# Shaping a nanobody against a lamprey thioredoxin domain

The target is a thioredoxin domain-containing protein from lampreys (Petromyzontidae), and the sequence used here may be just one domain of it. The site is made mostly of loops, in and around the Trp-Cys-Gly-Pro-Cys motif typical of thioredoxins.

Target sequence: VTFYFSSQSDFDEIKGCAGSRLIILFFTAKWCGPCQQIKEPYHTMAEKEEYNAVFCEVDVDEAADLLSSFGINCMPTFVFFKDGIQLEKLEGGSQGNLRKRIEKYE

Starting nanobody (VHH): QVQLQESGGGLVQAGDSLRLSCAASGRTSGIVAMGWFRQAPGKEREFVAASNGINYLKDSVKGRFTISRNNAKNTVYLQMNSLKPEDTAVYYCVALARGSGSSDGDNFYTMYWGQGTQVTVSS

Predicted starting complex, target first:
């Protein structure tokens, strides 16, 4: 299941609920073609429950201030958190790279 | 590198129209989308409109604002009609351009921002 949020307080709540699970933040916009292309694969990964991870989505059109909060300069960007620590920002829409990182950090 | 320069802002009265322009220069061949965000004093920056061949507008400005692009000139326009005092803000141009940095073959777009142009609508 994919979680949507638009504020820092929403993210703080997700961090509290995730426990020790990996948190993935997918920064996207409707007008970003590569973002739209990886969206269905991302949702499919979340639905298959193959990974010990919390899948989140941030639509920058609804949450533009989060771009500066997380230092997002490219789209799509995936941010990986675990145990309150940001592990990596992965720029780009490669399914293979995304899967590798999820497997590495989960 | 892409540089964005906005123009067309100013002081107008409620009900007036303004047309904002944003011209891109530098490495413009990779630009795939352009658009507009705005930020009113003391408020969060918010999306207004963008175009990547398909036009996207914030619901609250539909029917009053339109977005268009001239790709040959790397310019995006925001036509703002029936302006209201709540439209007062700094309007920022944004562009998405293909990234040049990934060695993994990833598609990503770098976001570039203009310095903004002030629009003030008095009652």
């Amino acid at each position: 299941v994919t979680f949507y949020f638009s504020s820092q307080s929403d993210f703080d709540e997700i961090k509290g609920c995730a426990g020790s699970r990996l948190i993935i933040l997918f920064f996207t916009a409707k007008w970003c073609g590569p973002c739209q292309q990886i969206k269905e694969p991302y949702h499919t990964m979340a639905e298959k429950e193959e990974y010990n991870a919390v899948f989140c989505e941030v639509d920058v059109d609804e949450a533009a201030d989060l771009l500066s909060s997380f230092g997002i300069n490219c789209m799509p960007t995936f941010v990986f958190f675990k145990d309150g620590i940001q592990l990596e920002k992965l720029e780009g829409g490669s399914q293979g790279n995304l899967r590798k990182r999820i497997e590495k950090y989960e | 590198q892409v540089q964005l320069q906005e123009s067309g802002g100013g002081l107008v009265q409620a009900g007036d129209s303004l047309r904002l322009s944003c011209a891109a220069s530098g490495r413009t061949s990779g630009i795939v989308a352009m658009g507009w965000f705005r930020q009113a004093p003391g408020k969060e920056r918010e999306f207004v409109a963008a175009s990547n061949g398909i036009n996207y507008l914030k619901d609250s400005v539909k029917g009053r604002f339109t977005i268009s692009r001239n790709n040959a000139k790397n310019t995006v326009y925001l036509q703002m009609n029936s302006l209201k005092p709540e439209d007062t803000a700094v309007y920022y141009c944004v562009a998405l351009a293909r990234g040049s940095g990934s060695s993994d073959g990833d598609n990503f777009y770098t976001m570039y921002w203009g310095q903004g142009t002030q629009v003030t609508v008095s009652s």

Numbering runs sequentially along each chain and follows no antibody scheme. All structures and effects on binding are computed from a model of the interface, not measured.

In the starting complex, target Trp31 sits among binder Ala33, Phe37, Phe47, Ala50, Asn52, Tyr56, Val94 and Leu96. The binder's CDR3 loop runs across the neighbouring surface, where its residues 107, 109 and 111 make main-chain hydrogen bonds with target Gly93, Met75 and Asn73, respectively. Each trial mutates the parent, meaning the best binder so far.

## Trial 1

In this model, Tyr56Lys/Asp104Tyr/Thr110Ser appears to leave the nanobody far worse at binding. In the parent, Tyr56 of CDR2 lies against target Lys30 and Trp31, Asp104 hydrogen-bonds to target Asn97, and Thr110 only grazes the surface. The mutant cannot be placed reliably, so there are no new contacts to read. Trading an aromatic ring for a positive charge beside target Lys30 is one plausible cost.

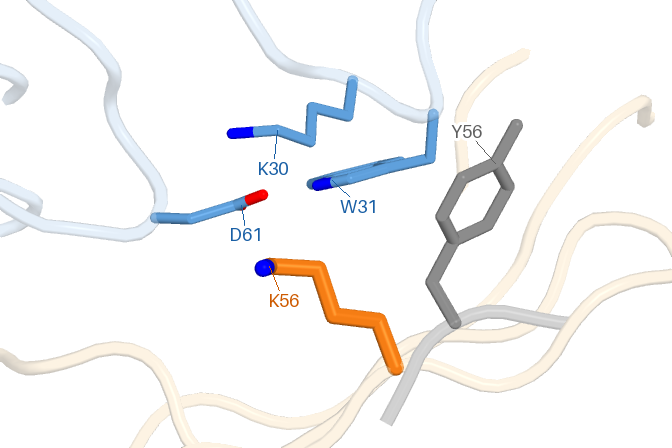
Tyr56Lys near target Lys30, Trp31 and Asp61, with the old side chain in gray, the new one in orange and target residues in blue. Dashes in these pictures mark polar contacts in a single prediction; the text goes by what most predictions agree on, which may be fewer bonds.

## Trial 2

With Asp106Asn/Asn107Pro/Phe108Arg/Met111Asp, predicted binding deteriorates sharply relative to the parent. All four lie in CDR3, and no convincing complex emerges. The new charges are the likeliest suspects: arginine replaces a ring resting on target Cys74 and Gly92, and aspartate replaces a methionine lodged against target Leu67, Ile72 and Met75. A carboxylate pays heavily to shed its water in such greasy surroundings.

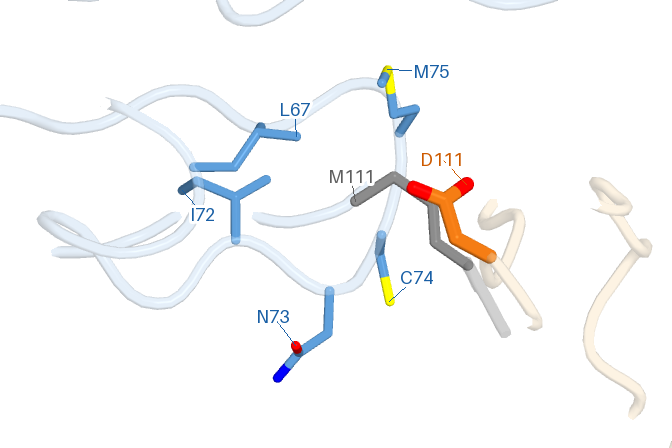
Met111Asp with target Leu67, Ile72, Asn73, Cys74 and Met75.

## Trial 3

The modelled complex suggests that Asn52Tyr/Asp104His/Asp106Ala loosens binding. Tyr52 still touches target Trp31 and reaches Gly33, but lacks the asparagine's hydrogen bond to the Trp31 backbone. Both aspartates had bonded to target Asn97, whereas His104 makes no lasting contact and Ala106 merely brushes target Pro34. Added packing, including binder Tyr109 on target Cys32, apparently does not repay the lost polar interactions.

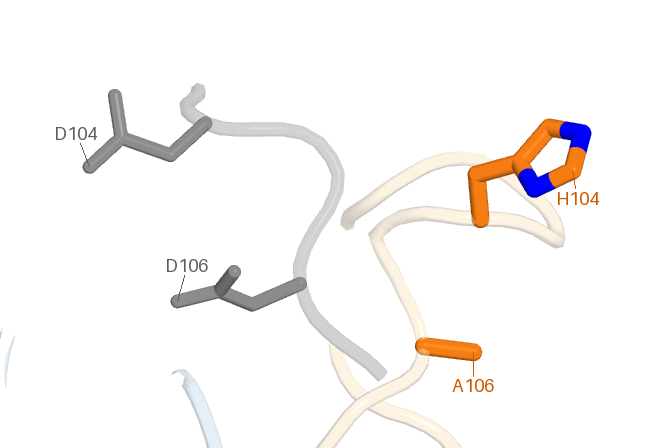
Asp106Ala and Asp104His, with the old binder superimposed on the new pose and no target residue near enough to draw.

## Trial 4

Asn52Leu/Tyr56Trp/Leu96Arg/Asp106Ser leaves the predicted hold on the target much looser. The model finds no dependable pose, so any explanation rests on the parent. There Leu96 nestles against target Trp31, Cys32 and Met75, a nonpolar niche that probably suits arginine badly. Leucine at 52 also has no polar group to replace the asparagine's hydrogen bond.

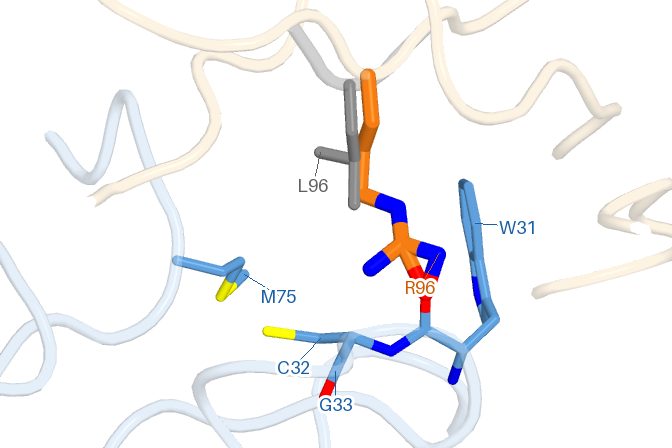
Leu96Arg with target Trp31, Cys32, Gly33 and Met75.

## Trial 5

In the model, Asn52Thr/Leu96Phe/Phe108Tyr appears to make a poorer binder. Tyr108 keeps the phenylalanine's contacts with target Cys74 and Gly92, so the trouble more likely lies around target Trp31. Thr52 loses the hydrogen bond and hardly reaches that residue, and binder Phe37 loses contact with it. Phe96 stays on the tryptophan but gives up target Cys32 and Met75.

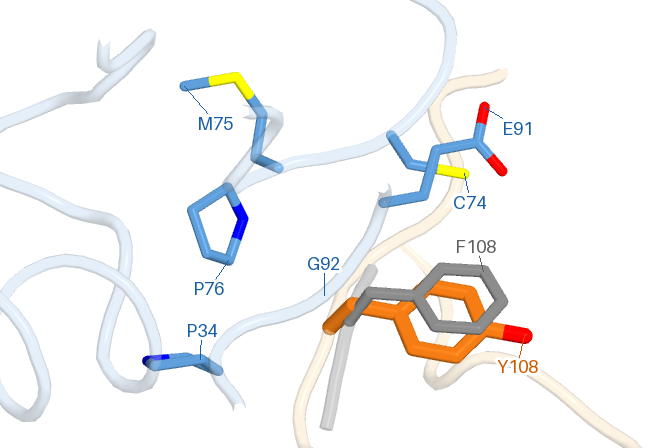
Phe108Tyr with target Pro34, Cys74, Met75, Pro76, Glu91 and Gly92.

## Trial 6

For Ala50Ser/Tyr56Leu/Phe108Val, computed binding falls below the parent's. Ser50 still meets target Trp31, but Leu56 leaves it and only skims target Lys30. Val108 keeps target Cys74 and exchanges Gly92 for Glu91. Elsewhere, binder Asn52 loses its hydrogen bond and Leu96 parts from target Met75. New bonds to the backbone of target Asp61 and Ser94 seem not to compensate.

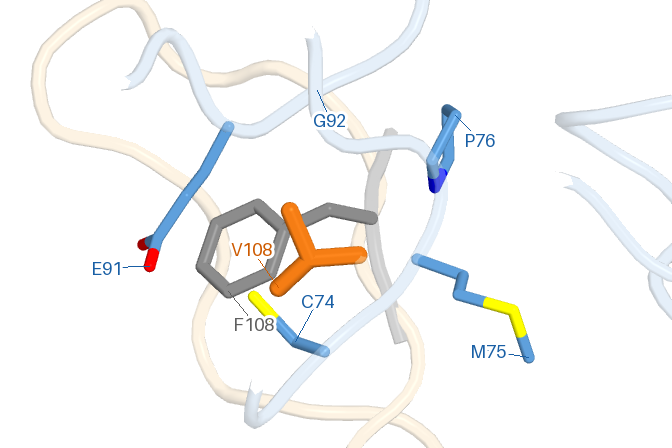
Phe108Val with target Cys74, Met75, Pro76, Glu91 and Gly92.

## Trial 7

The modelled complex suggests that Tyr109Leu tightens binding. Leucine preserves the packing on target Pro34 and the main-chain bond with Met75, and adds contact with Cys32. Binder Asn107 also gains a hydrogen bond to target Gln37. As a lone mutation it earns the credit, perhaps because a compact aliphatic side chain fits this nonpolar spot better than a phenol. This design becomes the parent.

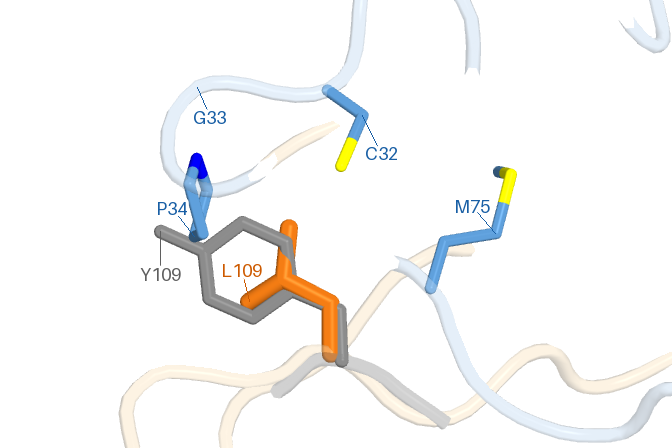
Tyr109Leu with target Cys32, Gly33, Pro34 and Met75.

## Trial 8

Val94Met/Asp106Asn/Leu109Met/Met111Leu leaves the predicted hold about as it was. Asn106 trades the aspartate's bond to target Asn97 for bonds to the backbone of target Glu91, Gly93 and Ser94. Met94 touches target Trp31 as valine did, Met109 loses target Cys32, and Leu111 exchanges target Ile72 for Trp31. The bond to target Gln37 also disappears. Gains and losses may cancel, and the parent stays.

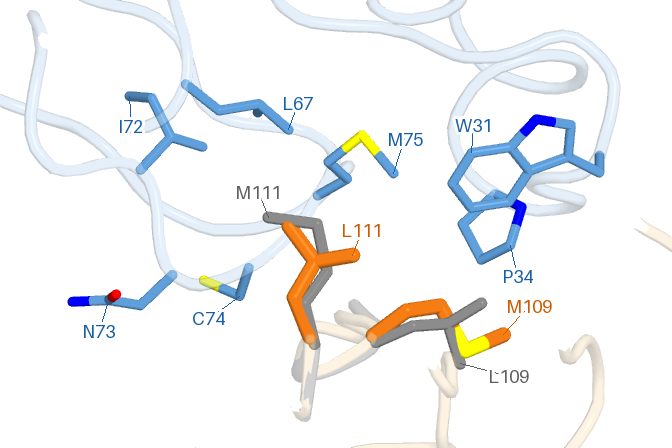
Met111Leu and Leu109Met with target Trp31, Pro34, Leu67 and Ile72 through Met75.

## Trial 9

In this model, Asn52Tyr/Tyr56Trp/Asp106Tyr/Leu109Ile appears to leave the nanobody much worse at binding. Tyrosines at 52 and 106 forfeit the hydrogen bonds to target Trp31 and Asn97. Trp56 loses target Lys30, Ile109 loses target Pro34, and binder Leu96 comes away from target Cys32 and Met75. The bulkier rings may prevent close seating, though no mutation can be singled out.

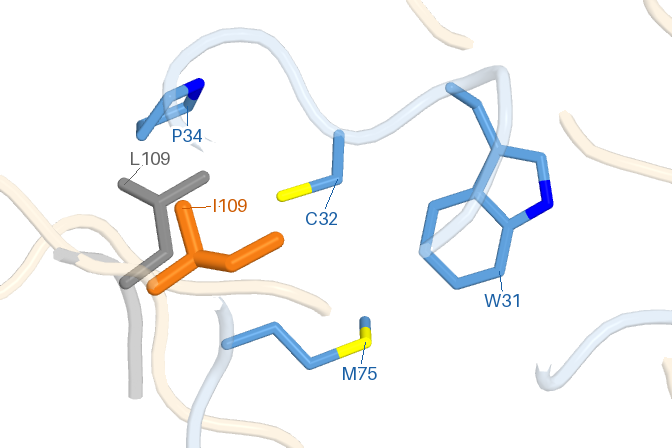
Leu109Ile with target Trp31, Cys32, Pro34 and Met75.

## Trial 10

With Asp106Asn/Phe108Ile/Leu109Met, predicted binding improves on the parent. Asn106 lets go of target Asn97 and bonds to the backbone of Gly93 and Ser94; an amide can both donate and accept, which should suit exposed main chain. Ile108 keeps target Cys74 and shifts from Gly92 to Glu91. Met109 holds target Pro34 and Met75 but not Cys32, and the bond to target Gln37 is lost.

Trial 8 included Asp106Asn and Leu109Met without a gain, so the difference could come from Ile108 or from leaving binder positions 94 and 111 alone. All three mutations are carried forward.

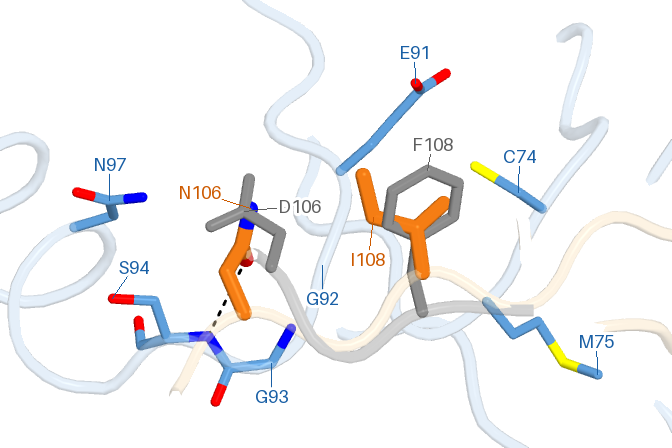
Asp106Asn and Phe108Ile with target Cys74, Met75, Glu91 through Ser94, and Asn97.

## Trial 11

The modelled complex suggests that Asn52Trp/Asn107Ser/Ile108Phe weakens binding. Ser107 reproduces the asparagine's contacts, and Phe108 returns from target Glu91 to Gly92. Trp52 lies against target Trp31 without bonding to its backbone, and binder Tyr56 leaves that residue as Val94 meets it. Disturbance around the target tryptophan is a reasonable explanation, though undoing Ile108 may contribute.

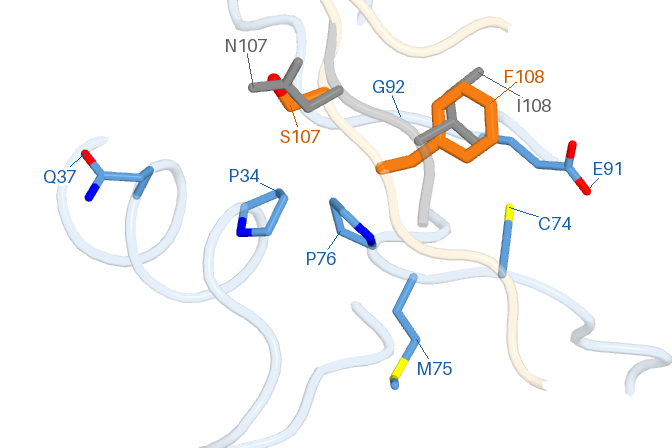
Asn107Ser and Ile108Phe with target Pro34, Gln37, Cys74 through Pro76, Glu91 and Gly92.

## Trial 12

Val94Trp/Leu96Val/Thr110Trp leaves the computed grip far looser. The new tryptophans make contact where their predecessors scarcely did, Trp94 with target Trp31 and Trp110 with target Asn73 and Cys74. Yet binder Phe37 and Ala50 lose target Trp31, the shorter Val96 misses target Cys32 and Met75, and Asn106 loses its bond to target Gly93. The pocket is probably overfilled at one position and underfilled at another.

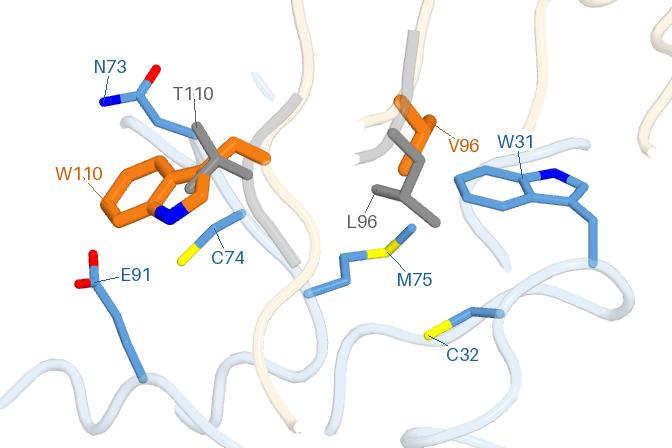
Leu96Val and Thr110Trp with target Trp31, Cys32, Asn73 through Met75, and Glu91.

## Trial 13

In the model, Asn52Tyr/Gly105Gln/Ile108Thr appears to make a far poorer binder. Tyr52 again lacks the bond to target Trp31, Gln105 finds no stable partner, and Thr108 keeps target Cys74 but loses Glu91. Binder Asn106 and Asn107 both lose their bonds to target Gly93, although the one to target Gln37 returns. Gly105 hardly touches the target, but its flexibility may help the loop lie correctly.

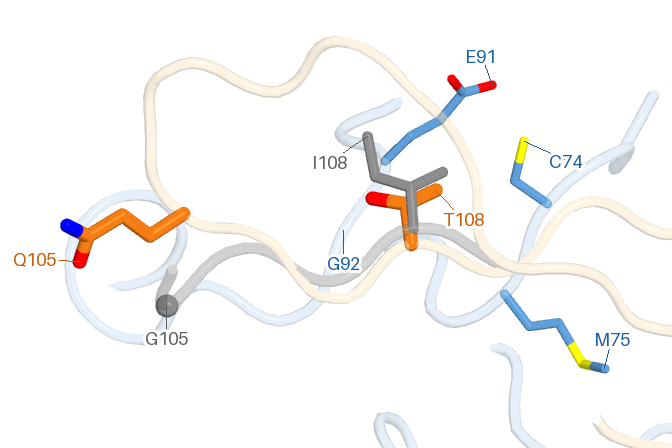
Ile108Thr and Gly105Gln with target Cys74, Met75, Glu91 and Gly92.

## Trial 14

For Ala50Ile/Tyr56Leu/Asn107Asp/Thr110Glu, predicted binding deteriorates steeply. Ile50 still contacts target Trp31, but Leu56 barely reaches it and binder Asn52 stops packing against it. Asp107 retains its main-chain bond while losing target Pro34, and Glu110 stays as peripheral as the threonine was. Packing thins in several places, and the added negative charges find no evident partner.

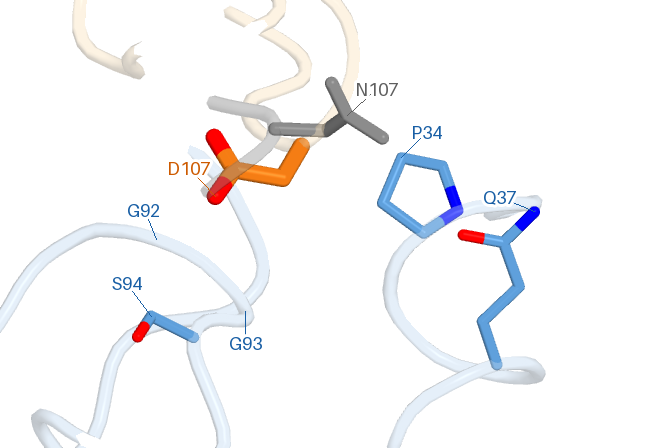
Asn107Asp with target Pro34, Gln37, Gly92, Gly93 and Ser94.

## Trial 15

The modelled complex suggests that Lys58Ala makes little difference to binding. Neither side chain at this CDR2 position keeps up any contact with the target, which presumably explains why removing the charge matters so little. The parent keeps its lysine.

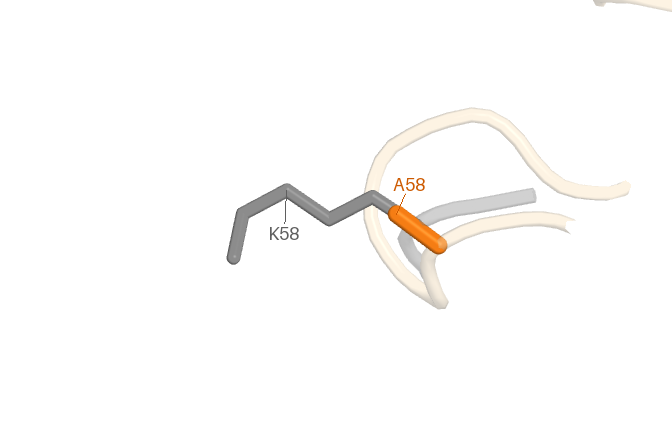
Lys58Ala, with no target residue near enough to draw.

## Trial 16

Asn107Pro/Met109Leu/Thr110Ser/Met111Leu leaves the predicted hold tighter than the parent's. Pro107 keeps target Pro34, adds packing on Gly93 and retains the main-chain bond to that glycine, which proline can accept through its carbonyl. Its ring may also stiffen the loop in a useful shape.

Leu109 and Ser110 match their predecessors' contacts. Leu111 keeps target Leu67 and Asn73 but gives up Ile72, Cys74 and Met75, while binder Val94 and Ile108 gain target Trp31 and Gly92, respectively. The credit belongs to the set, which is carried forward, and it suggests that proline alone does not explain trial 2.

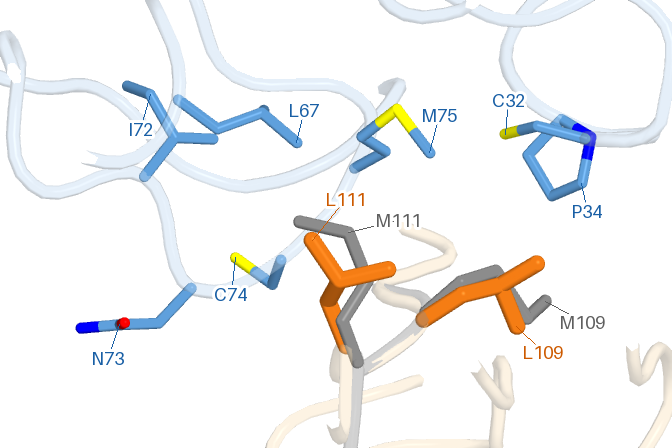
Met111Leu and Met109Leu with target Cys32, Pro34, Leu67 and Ile72 through Met75.

## Trial 17

In this model, Asn106Gly/Pro107Thr/Ser110Arg appears to leave the nanobody worse at binding. Gly106 loses all the asparagine's contacts along target Gly92 to Ser94. Thr107 still bonds to the backbone of target Gly93 but no longer packs there or on Pro34. Arg110 gains target Cys74, apparently too little to offset a less anchored and probably more mobile loop. The parent stands.

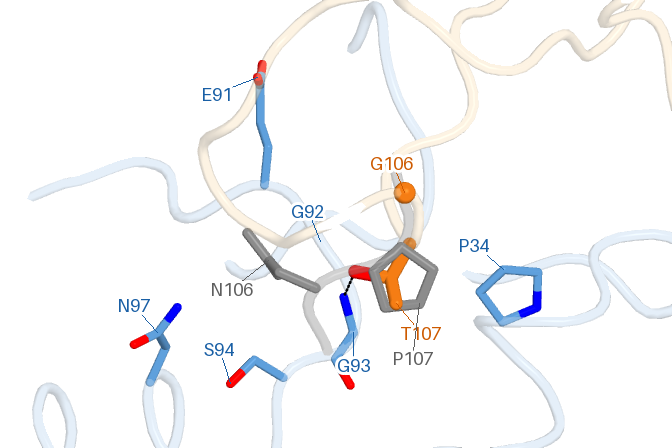
Pro107Thr and Asn106Gly with target Pro34, Glu91 through Ser94, and Asn97.

## The final design

The best design comes from trial 16 and is predicted to bind far better than the starting nanobody, with a confidently modelled interface. Its net mutations, Asp106Asn/Asn107Pro/Phe108Ile/Tyr109Leu/Thr110Ser/Met111Leu, all lie in CDR3.

Final sequence: QVQLQESGGGLVQAGDSLRLSCAASGRTSGIVAMGWFRQAPGKEREFVAASNGINYLKDSVKGRFTISRNNAKNTVYLQMNSLKPEDTAVYYCVALARGSGSSDGNPILSLYWGQGTQVTVSS

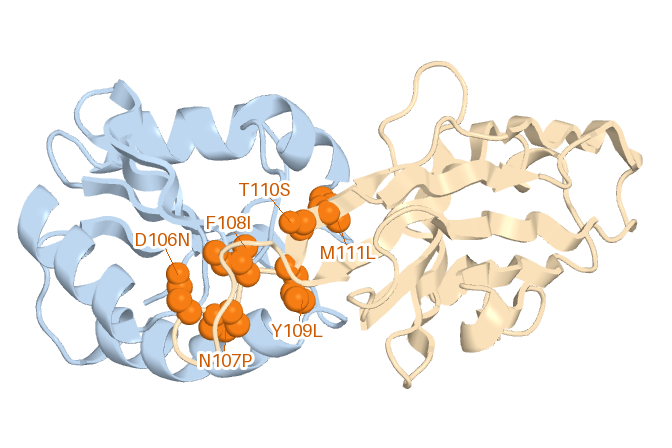
The whole final complex, with the target in pale blue, the binder in pale orange and side chains that differ from the start as orange spheres.

## What this target wants from a binder

The predictions favor a snug pocket for target Trp31, lined by binder Phe37, Phe47 and Tyr56, with small residues at 33, 50 and 94. Binder Asn52 bonds to the tryptophan's backbone, and Leu96 bridges to target Cys32 and Met75. Every design altered at 50, 52, 56 or 96 fares worse, though always alongside other mutations.

In CDR3, they favor keeping the main-chain bonds from 107, 109 and 111 to target Gly93, Met75 and Asn73. The preferred combination has a neutral amide at 106 facing the target backbone, proline at 107, and aliphatic side chains at 108, 109 and 111. Of these choices, only leucine over tyrosine at 109 is shown in isolation. Position 110 barely engages the target and can stay small.

The predictions argue against charges at the nonpolar positions 96, 108 and 111, extra bulk around target Trp31, and mutations that gain a side-chain contact at the cost of a hydrogen bond to the target's backbone.